# Side-chain swaps in a minibinder against a secondary thiamine-phosphate synthase enzyme

Target, a secondary thiamine-phosphate synthase enzyme from unclassified Chloroflexota: MVSLRQLSVPTSKAPQFVDITDAVQREVEASGVREGVALLRSRHTTAALTCTEGDPTIHEDCLELLREQMPLSRRYRHSYEGAENAVAHLAGMMVFGESTWAPIRDGKLDLGTWQRLFLVELFEPRTRTVDVAILGE

Starting binder, 83 residues: GREWLRRNPAARRAVAFLRARRARERDPERRRLAARLIELIRRYGGERFDDESARALLALRHAGPDLVFFVVDLFARVIARRR

Predicted structure:
């Protein structure tokens, strides 16, 4: 069985980790799939997906290191929308990624104790779209 | 079955994808999983492995082997249940 869905994820600042775990779990429940996999793909080059701990302090550490490695003062060839846009694209490509996935077991996302699913806003706040493909039974 | 597979281009492309991926796979367990799913598609396709399943498999053509073979094993188990 295949269920194709989309999430709309409003973001309120940049950069921002937005926990989408519960939204994805609701899509799993609506699909009726008990054993399978959830596949997630961002539709945006400046909003990424990752699976990490739901602790804001490690997120803050990540963003601080990102700023150090990709400072806004650096000269970027992709510059016509400013350094913030260039860094957003680069962070999406080099640090995070456009997709993630999680197994489904007993109708629930089969995540480790500390794992949560995040959309990472990298550029400017807006409503972001995430494709959610749910495979299984 | 075989008749459904003969009449379904997406399913034939999915089998071709599985064969190509199997041919380059070094892990013997993963090679066996691909062969098993191909066999199950040929015998039981049209019921628990439909056109949407074939398209979903083809959508993974650029995914890494961990995800591909997770889905290959999942689909094999789903087809084999026969409910």
């Amino acid at each position: 069985m295949v269920s194709l869905r989309q999430l709309s994820v409003p973001t309120s600042k940049a950069p921002q980790f937005v926990d989408i775990t519960d939204a994805v779990q609701r899509e799993v429940e609506a699909s009726g799939v008990r054993e399978g996999v959830a596949l997630l793909r961002s539709r945006h080059t400046t909003a990424a997906l990752t699976c990490t701990e739901g602790d804001p302090t490690i997120h803050e550490d990540c963003l601080e290191l990102l700023r150090e490695q990709m400072p806004l003062s650096r000269r970027y060839r992709h510059s016509y929308e400013g350094a913030e846009n260039a860094v957003a694209h680069l962070a999406g490509m080099m640090v995070f990624g456009e997709s993630t996935w999680a197994p489904i077991r007993d109708g629930k996302l089969d995540l480790g104790t500390w794992q949560r699913l995040f959309l990472v806003e990298l550029f400017e706040p807006r409503t972001r779209t995430v494709d959610v493909a749910i495979l299984g039974e | 079955g075989r008749e459904w597979l003969r009449r379904n281009p997406a399913a034939r492309r999915a089998v071709a994808f599985l064969r190509a991926r199997r041919a380059r796979e070094r892990d013997p367990e993963r090679r066996r999983l691909a062969a098993r799913l191909i066999e199950l598609i040929r015998r039981y396709g049209g019921e628990r492995f439909d056109d949407e399943s074939a398209r979903a498999l083809l959508a993974l053509r650029h995914a890494g082997p961990d995800l591909v073979f997770f889905v290959v094993d999942l689909f094999a188990r789903v087809i084999a249940r026969r409910r």

The site is a largely hydrophobic patch of target strands. In the starting design, binder helix 5 lays L67, F70, V71, L74, F75 and V78 across target G36, V37, L39, W101, P103, L135, G136 and E137. On binder helix 4, E52 and A56 rest against target V2, while R48 in a binder loop forms a salt bridge with target E137.

All structures and binding effects described here are computed, and none has been measured. Each variant is built on the best design so far, called the parent sequence, and compared with it.

## 1. A59→M

Binder A59, on helix 4, has no steady contact with the target. The predicted verdict on A59→M is improved binding.

The methionine reaches target L39, L40, D131 and A133, and the pose shifts. Binder L60 now meets target L39, and binder E52 and R55 meet target L4. In exchange, binder E52 leaves target V2, and binder F70 leaves target W101 and P103. The long, flexible, nonpolar side chain probably covers strand surface that alanine cannot reach. M59 is carried forward.

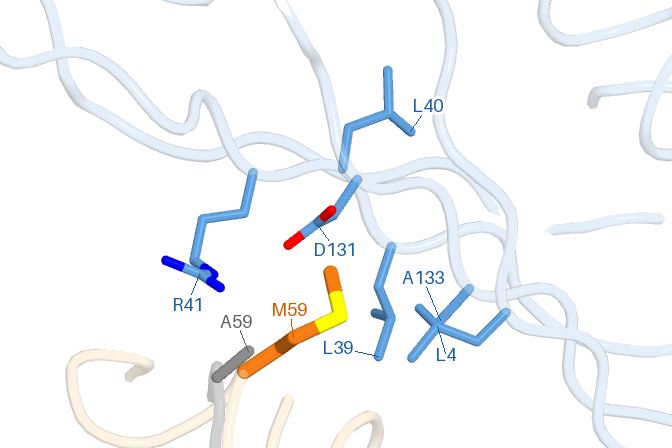
A59→M near target L39, L40, D131 and A133, with the old binder laid onto the new pose, the old side chain gray, the new one orange and target residues blue. Only one of the repeated predictions is pictured each time, with dashes for its possible hydrogen bonds; the text follows the consensus of the predictions, so the two can differ.

## 2. E52→D, H62→R, L67→Q

In the parent sequence, E52 lies against target L4, loop residue H62 grazes target E98, and L67 rests on target L39 and W101. This variant's predicted binding is about on par with the parent's.

Binder D52 still meets target L4, R62 forms a salt bridge with target E98, and F70 regains target W101. Binder Q67 keeps target W101 but loses L39. Gains and losses may cancel, or each may be small. The swaps are not kept.

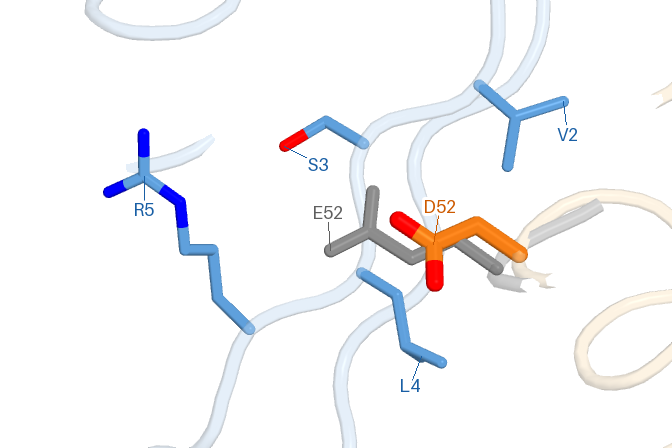
E52→D beside target V2, S3, L4 and R5.

## 3. R13→E, E52→A, L74→I

Binder R13, on helix 2, makes no steady target contact. Binder E52 touches target L4, and L74 covers target G36, V37, L135 and G136. For this variant, the interface is predicted to bind better.

Binder E13 stays clear of the target, and A52 only brushes target V2 and L4. Binder I74 keeps target G36, V37 and L135, while F70 recovers target W101. Removing a charge beside hydrophobic residues could help, as could the shape of isoleucine, but neither effect is isolated. All three swaps enter the parent sequence.

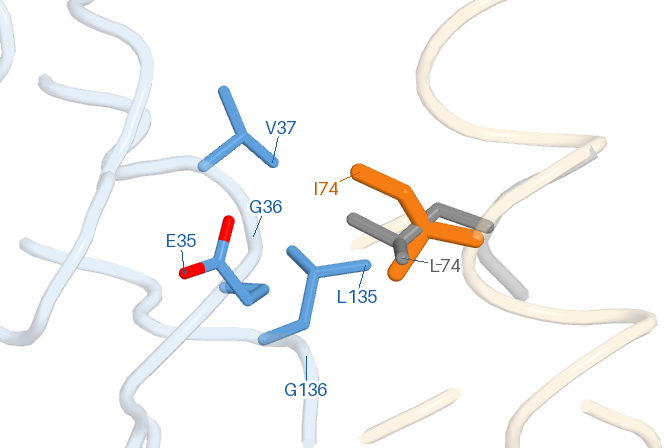
L74→I among target G36, V37, L135 and G136.

## 4. S53→G, L60→D, I74→T

Binder S53 grazes target V2, L60 sits on target L39, and I74 covers target G36, V37 and L135. As a result of these swaps, much predicted affinity is lost.

No reliable bound arrangement emerges. Aspartate and threonine bring polar groups to hydrophobic contacts, and glycine tends to destabilize a helix, so any of the three could contribute. The parent sequence stands.

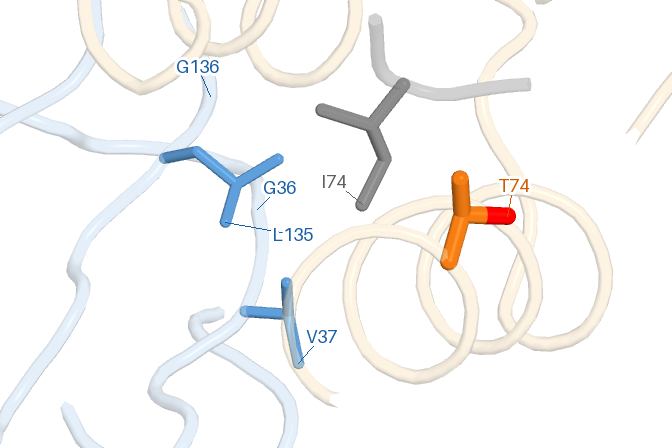
I74→T near target G36, V37, L135 and G136, with the variant laid onto the parent's pose.

## 5. A52→I, L60→N, V71→A

Binder A52 lightly touches target V2 and L4, while L60 and V71 both lean on target L39. The computed verdict on these swaps is sharply reduced binding.

Binder I52 meets target V2, N60 hydrogen-bonds to the backbone of target L40, and M59 adds target R41. Binder A71 still touches target L39. The added contacts apparently do not make up for having less nonpolar bulk around that leucine. The variant is dropped.

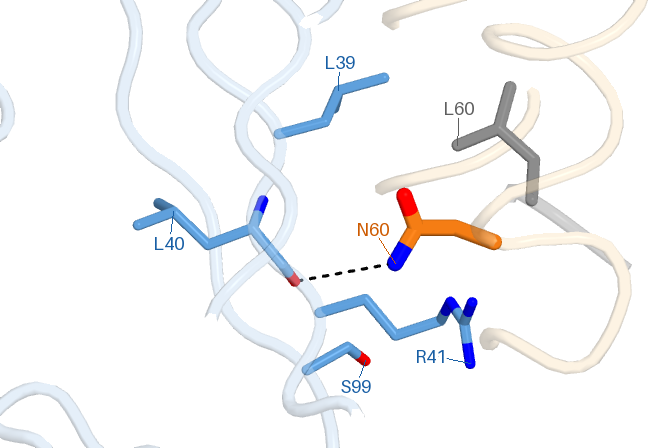
L60→N beside target L39, L40, R41 and S99.

## 6. S53→N, L60→K, L67→D

Binder S53 sits at the edge of target V2. Binder L60 and L67 share target L39, and L67 also touches target W101. This variant's binding is expected to be far weaker than the parent's.

The model finds no dependable placement. Two leucines on a hydrophobic patch become charged, and the cost of stripping water from those charges is a plausible cause. Nothing is carried forward.

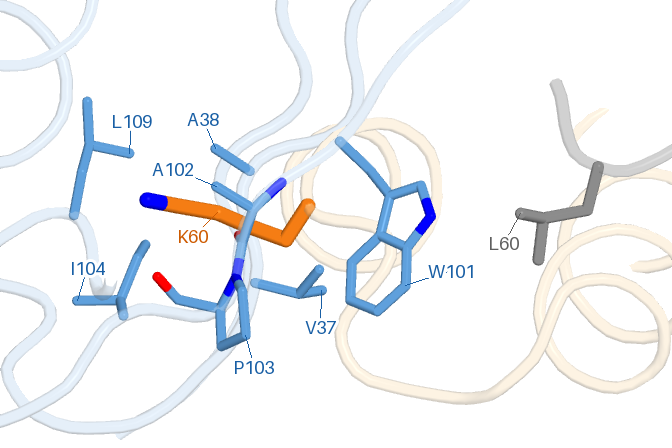
L60→K with target V37, A38, W101 and P103, the variant laid onto the parent's pose.

## 7. S53→T, F70→D, I74→Q

Binder S53 brushes target V2, F70 lies on target V37 and W101, and I74 spans target G36, V37 and L135. For this variant, the modelled interface binds much worse.

Binder T53 meets target V2, D70 retains only target W101, and Q74 moves to target V37 and W101. Binder L67 trades target L39 for S99 and T100, and M59 adds target R41. Binder R55 and F75 lose target L4 and V2, respectively. Making the face of helix 5 polar probably unsettles its seating. The parent sequence remains.

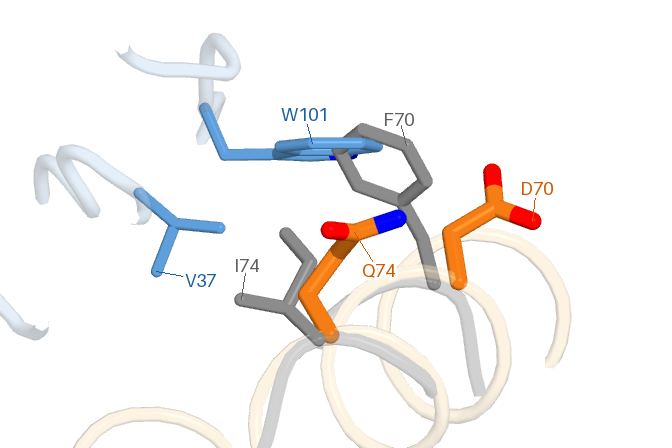
I74→Q and F70→D by target V37 and W101, with the old binder laid onto the new pose.

## 8. R55→I, L60→S, R83→K

Binder R55 rests on target L4 and L60 on target L39, while the terminal R83 has no steady contact. With these swaps, predicted affinity falls steeply.

Binder I55 keeps target L4, and K83 stays free. Binder S60 makes no steady contact, and F70 loses target W101. The small, polar serine is the likeliest cause, though it is not tested alone. The swaps are discarded.

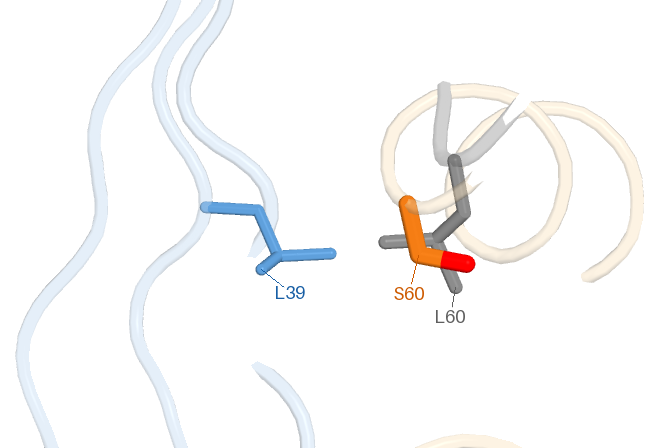
L60→S next to target L39.

## 9. V78→I

Binder V78, on helix 5, touches target G136. The predicted verdict on V78→I is essentially unchanged binding.

Isoleucine makes the same contact, so its extra carbon seems to find little to cover at this edge of the site. Elsewhere, binder R61 comes near the like-charged target R41. The parent sequence keeps V78.

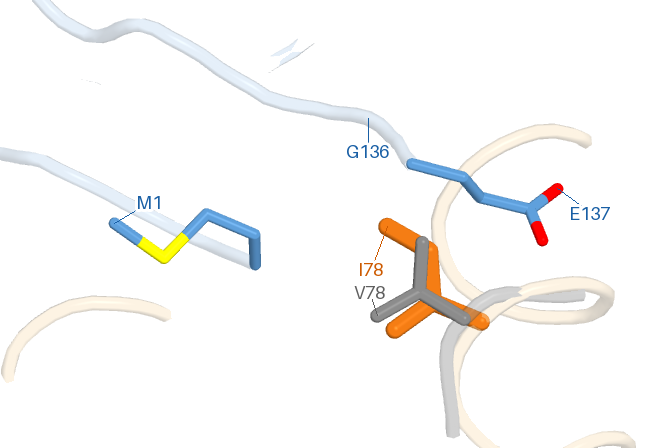
V78→I near target M1, G136 and E137.

## 10. F70→Y, F75→L, A76→V

Binder F70 lies against target V37 and W101, F75 touches target V2 and L135, and A76 has no steady contact. This variant's computed binding is stronger than the parent's.

Binder Y70 keeps the ring's contacts and adds a hydrogen bond to the backbone of target G36. Binder L75 holds target L135, and V76 stays off the target. On helix 4, S53 settles onto target V2 and A56 onto target L135. The new hydrogen bond may help, and the smaller residue at 75 may let helix 4 sit closer, but the credit cannot be divided. All three swaps are carried forward.

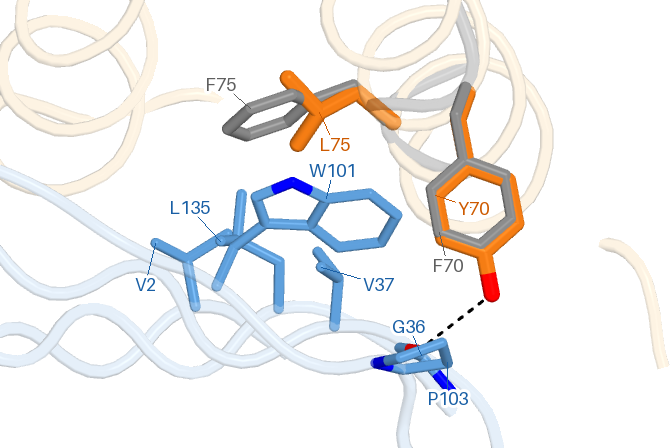
F70→Y and F75→L with target V2, G36, V37, W101 and L135.

## 11. S53→M, M59→A, L67→T

Binder S53 touches target V2, M59 spans target L39, L40, D131 and A133, and L67 meets target L39 and W101. For this variant, the interface is predicted to bind far worse.

No convincing complex forms in the model. Returning to alanine undoes the helpful swap of variant 1, but the starting design docks with A59, so the other swaps probably contribute. The parent sequence is retained.

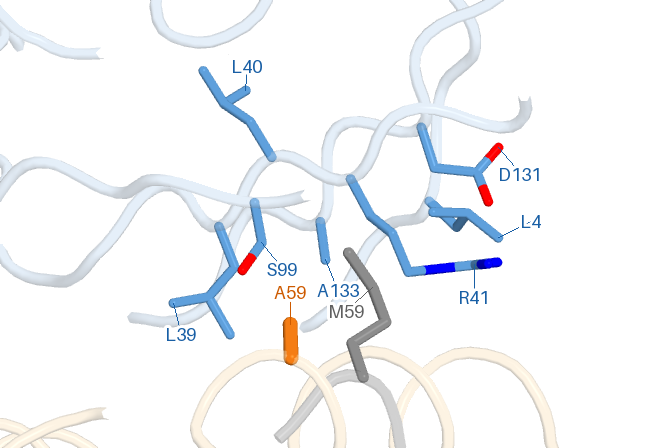
M59→A near target L39, L40, D131 and A133.

## 12. L67→F, Y70→N, R77→F

Binder L67 sits on target L39 and W101. Binder Y70 covers target V37 and W101 and bonds to the G36 backbone, while binder R77 skims target E137. As a result of these swaps, a large share of predicted affinity is lost.

The binder's position becomes uncertain. Asparagine cannot supply a ring's broad surface, and phenylalanine may fit poorly at 67, although there are no reliable contacts to confirm either idea. None of the swaps is kept.

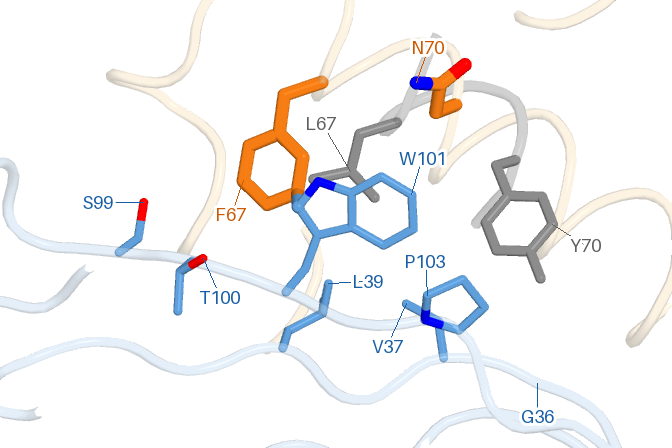
L67→F and Y70→N by target G36, V37, L39 and W101.

## 13. D51→E, M59→V, I74→Y

Binder D51 has no steady contact. Binder M59 reaches target L39, L40, D131 and A133, and I74 fits against target G36, V37 and L135. The modelled verdict on these swaps is greatly reduced binding.

There is no trustworthy pose to inspect. Valine lacks methionine's reach, and tyrosine may be too large so close to the target backbone. The variant is set aside.

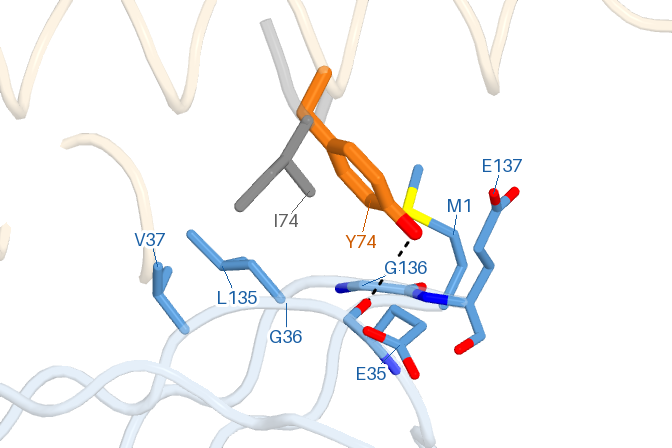
I74→Y among target G36, V37, L135 and G136.

## 14. L60→E

Binder L60 rests on target L39. With L60→E, binding is predicted to be much weaker than that of the parent sequence.

This swap alone leaves the binder without a well-defined placement. A carboxylate is probably costly against the hydrophobic target L39. Together with the variants carrying aspartate, asparagine, lysine or serine here, it suggests that position 60 needs nonpolar bulk. L60 stays.

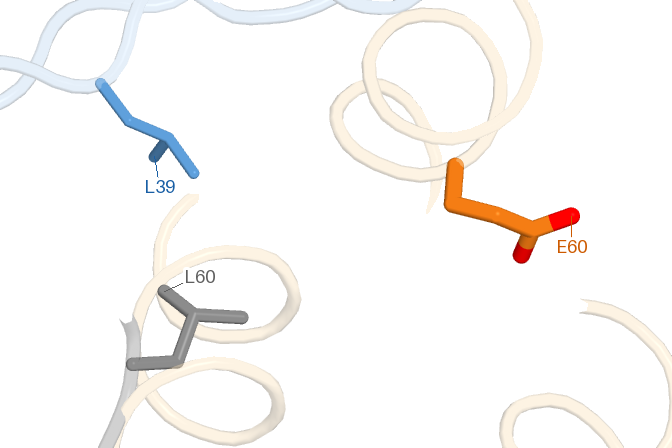
L60→E beside target L39, with the variant laid onto the parent's pose.

## 15. R55→L, A56→D, L67→I

Binder R55 touches target L4, A56 touches target L135, and L67 lies on target L39 and W101. For this variant, the computed interface binds much worse.

The model settles on no clear arrangement. Aspartate at 56 would press a charge against a target leucine, and isoleucine's branching near the backbone may not suit 67. The parent sequence stands.

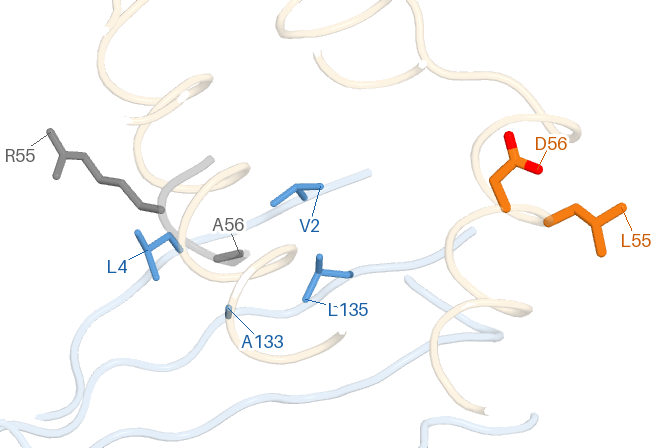
A56→D and R55→L near target V2, L4, A133 and L135, with the variant laid onto the parent's pose.

## 16. S53→Y, V68→L, Y70→R

Binder S53 meets target V2, and V68 has no steady contact. Binder Y70 lies on target V37 and W101 and bonds to the G36 backbone. With these swaps, expected affinity drops heavily.

Binder Y53 keeps target V2 and hydrogen-bonds to the backbone of target M1, A52 gains target L4, and L68 stays free. Binder R70 keeps the packing but loses the hydrogen bond. Binder A56 and L75 both leave target L135, and M59 leaves target L40, so the larger side chains may pry the helices away. The swaps are dropped.

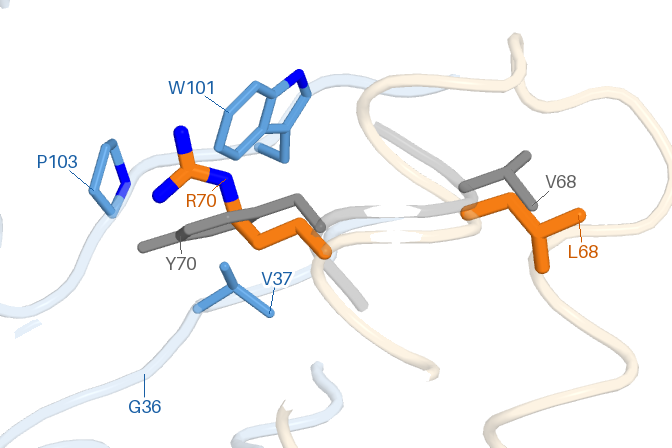
Y70→R and V68→L with target G36, V37, W101 and P103.

## 17. L67→W

Binder L67 contacts target L39 and W101. The predicted verdict on L67→W is strongly reduced binding.

Tryptophan touches the same target residues, so the contacts do not explain the result. A limit on size or shape is plausible, since glutamine, which is closer to leucine in size, is tolerated alongside other swaps in variant 2. L67 stays.

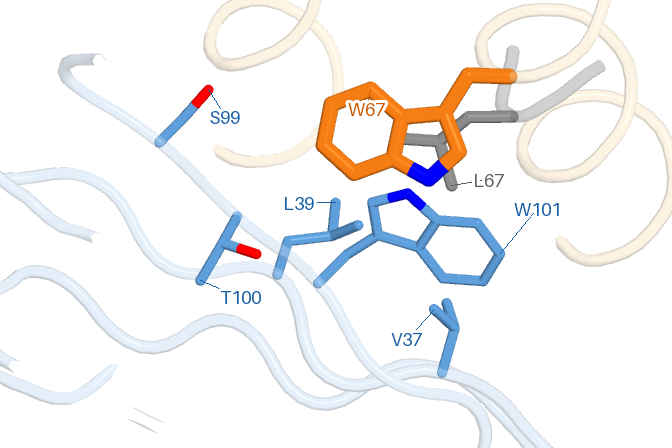
L67→W beside target V37, L39 and W101.

## 18. A56→L, V78→F, R82→N

Binder A56 touches target L135, V78 touches target G136, and loop residue R82 has no steady contact. This variant's modelled binding is far weaker than the parent's.

Binder L56 spreads over target V2, L39, A133 and L135, and A52 gains target V2 and L4. Binder F78 moves to target E137, while N82 stays free. However, binder M59 loses target L39 and L40, and S53 loses target V2. Leucine at 56 may act as a wedge, gaining contacts at its neighbors' expense. The variant is not kept.

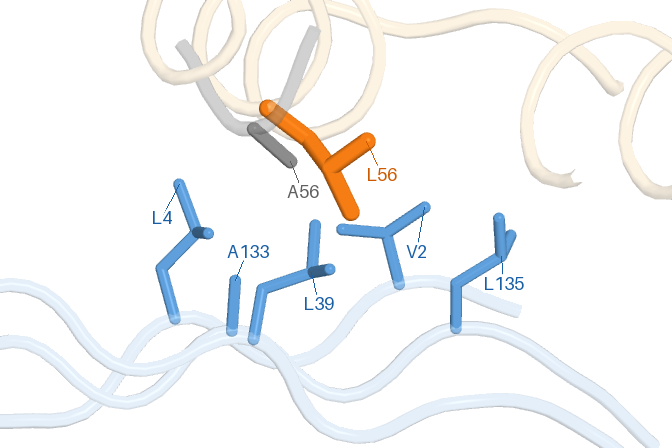
A56→L among target V2, L4, L39, A133 and L135.

## 19. M59→P, Y70→F, I74→V

Binder M59 covers target L39, L40, D131 and A133. Binder Y70 bonds to the backbone of target G36 and lies on V37 and W101, while binder I74 meets target G36, V37 and L135. For this variant, the interface is expected to bind much worse.

The binder adopts a different pose. Its P59 only grazes target M1, V2 and G136, F70 moves to target L4, R41, D131 and A133, and V74 moves to target L39 and R41. Proline is the main suspect, because it disrupts helices and earlier parents work with F70. The parent sequence is unchanged.

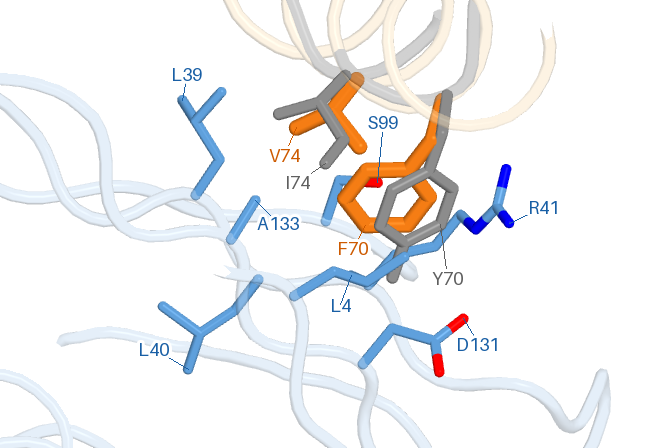
Y70→F and I74→V near target L4, L39, R41, D131 and A133, with the old binder laid onto the new pose.

## The resulting design

The best design is variant 10: GREWLRRNPAAREAVAFLRARRARERDPERRRLAARLIELIRRYGGERFDDASARALLMLRHAGPDLVFYVVDILVRVIARRR

It carries R13→E, E52→A, A59→M, F70→Y, L74→I, F75→L and A76→V. It is predicted to bind far better than the starting binder, and its interface is modelled with confidence.

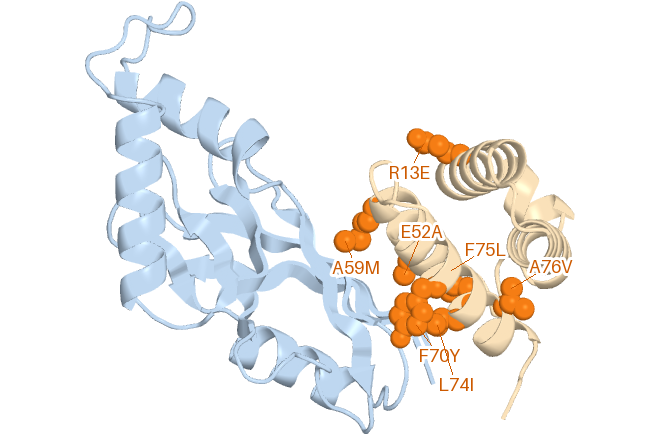
The whole final complex, with the target pale blue, the binder pale orange and the side chains that differ from the start as orange spheres.

## What the predictions favor

The predictions favor closely fitted nonpolar side chains around target L39 and L135. Binder M59, L60, L67 and V71 surround target L39, and single swaps give the firmest support to the first three. Position 59 benefits from a long, flexible side chain that also reaches target L40, D131 and A133. Leucine suits 60, and it suits 67 too, although glutamine is tolerated there in one combination.

Evidence for the rest comes mostly from combined swaps. It favors a small residue at binder 56 and medium aliphatic ones at 74 and 75, all against target L135. Binder 70 appears to prefer an aromatic ring on target V37 and W101, with tyrosine adding a hydrogen bond to the G36 backbone. At the rim, binder S53 and R55 rest on target V2 and L4, and either valine or isoleucine serves at binder 78.

The predictions argue against polar or charged residues at binder 60 and 70 that give up the nonpolar bulk, large rings at 67 and 74, added bulk or charge at 56, and a short side chain or proline at 59. A new hydrogen bond or a wider reach appears to be worth little if it costs the packing on target L39 and L135.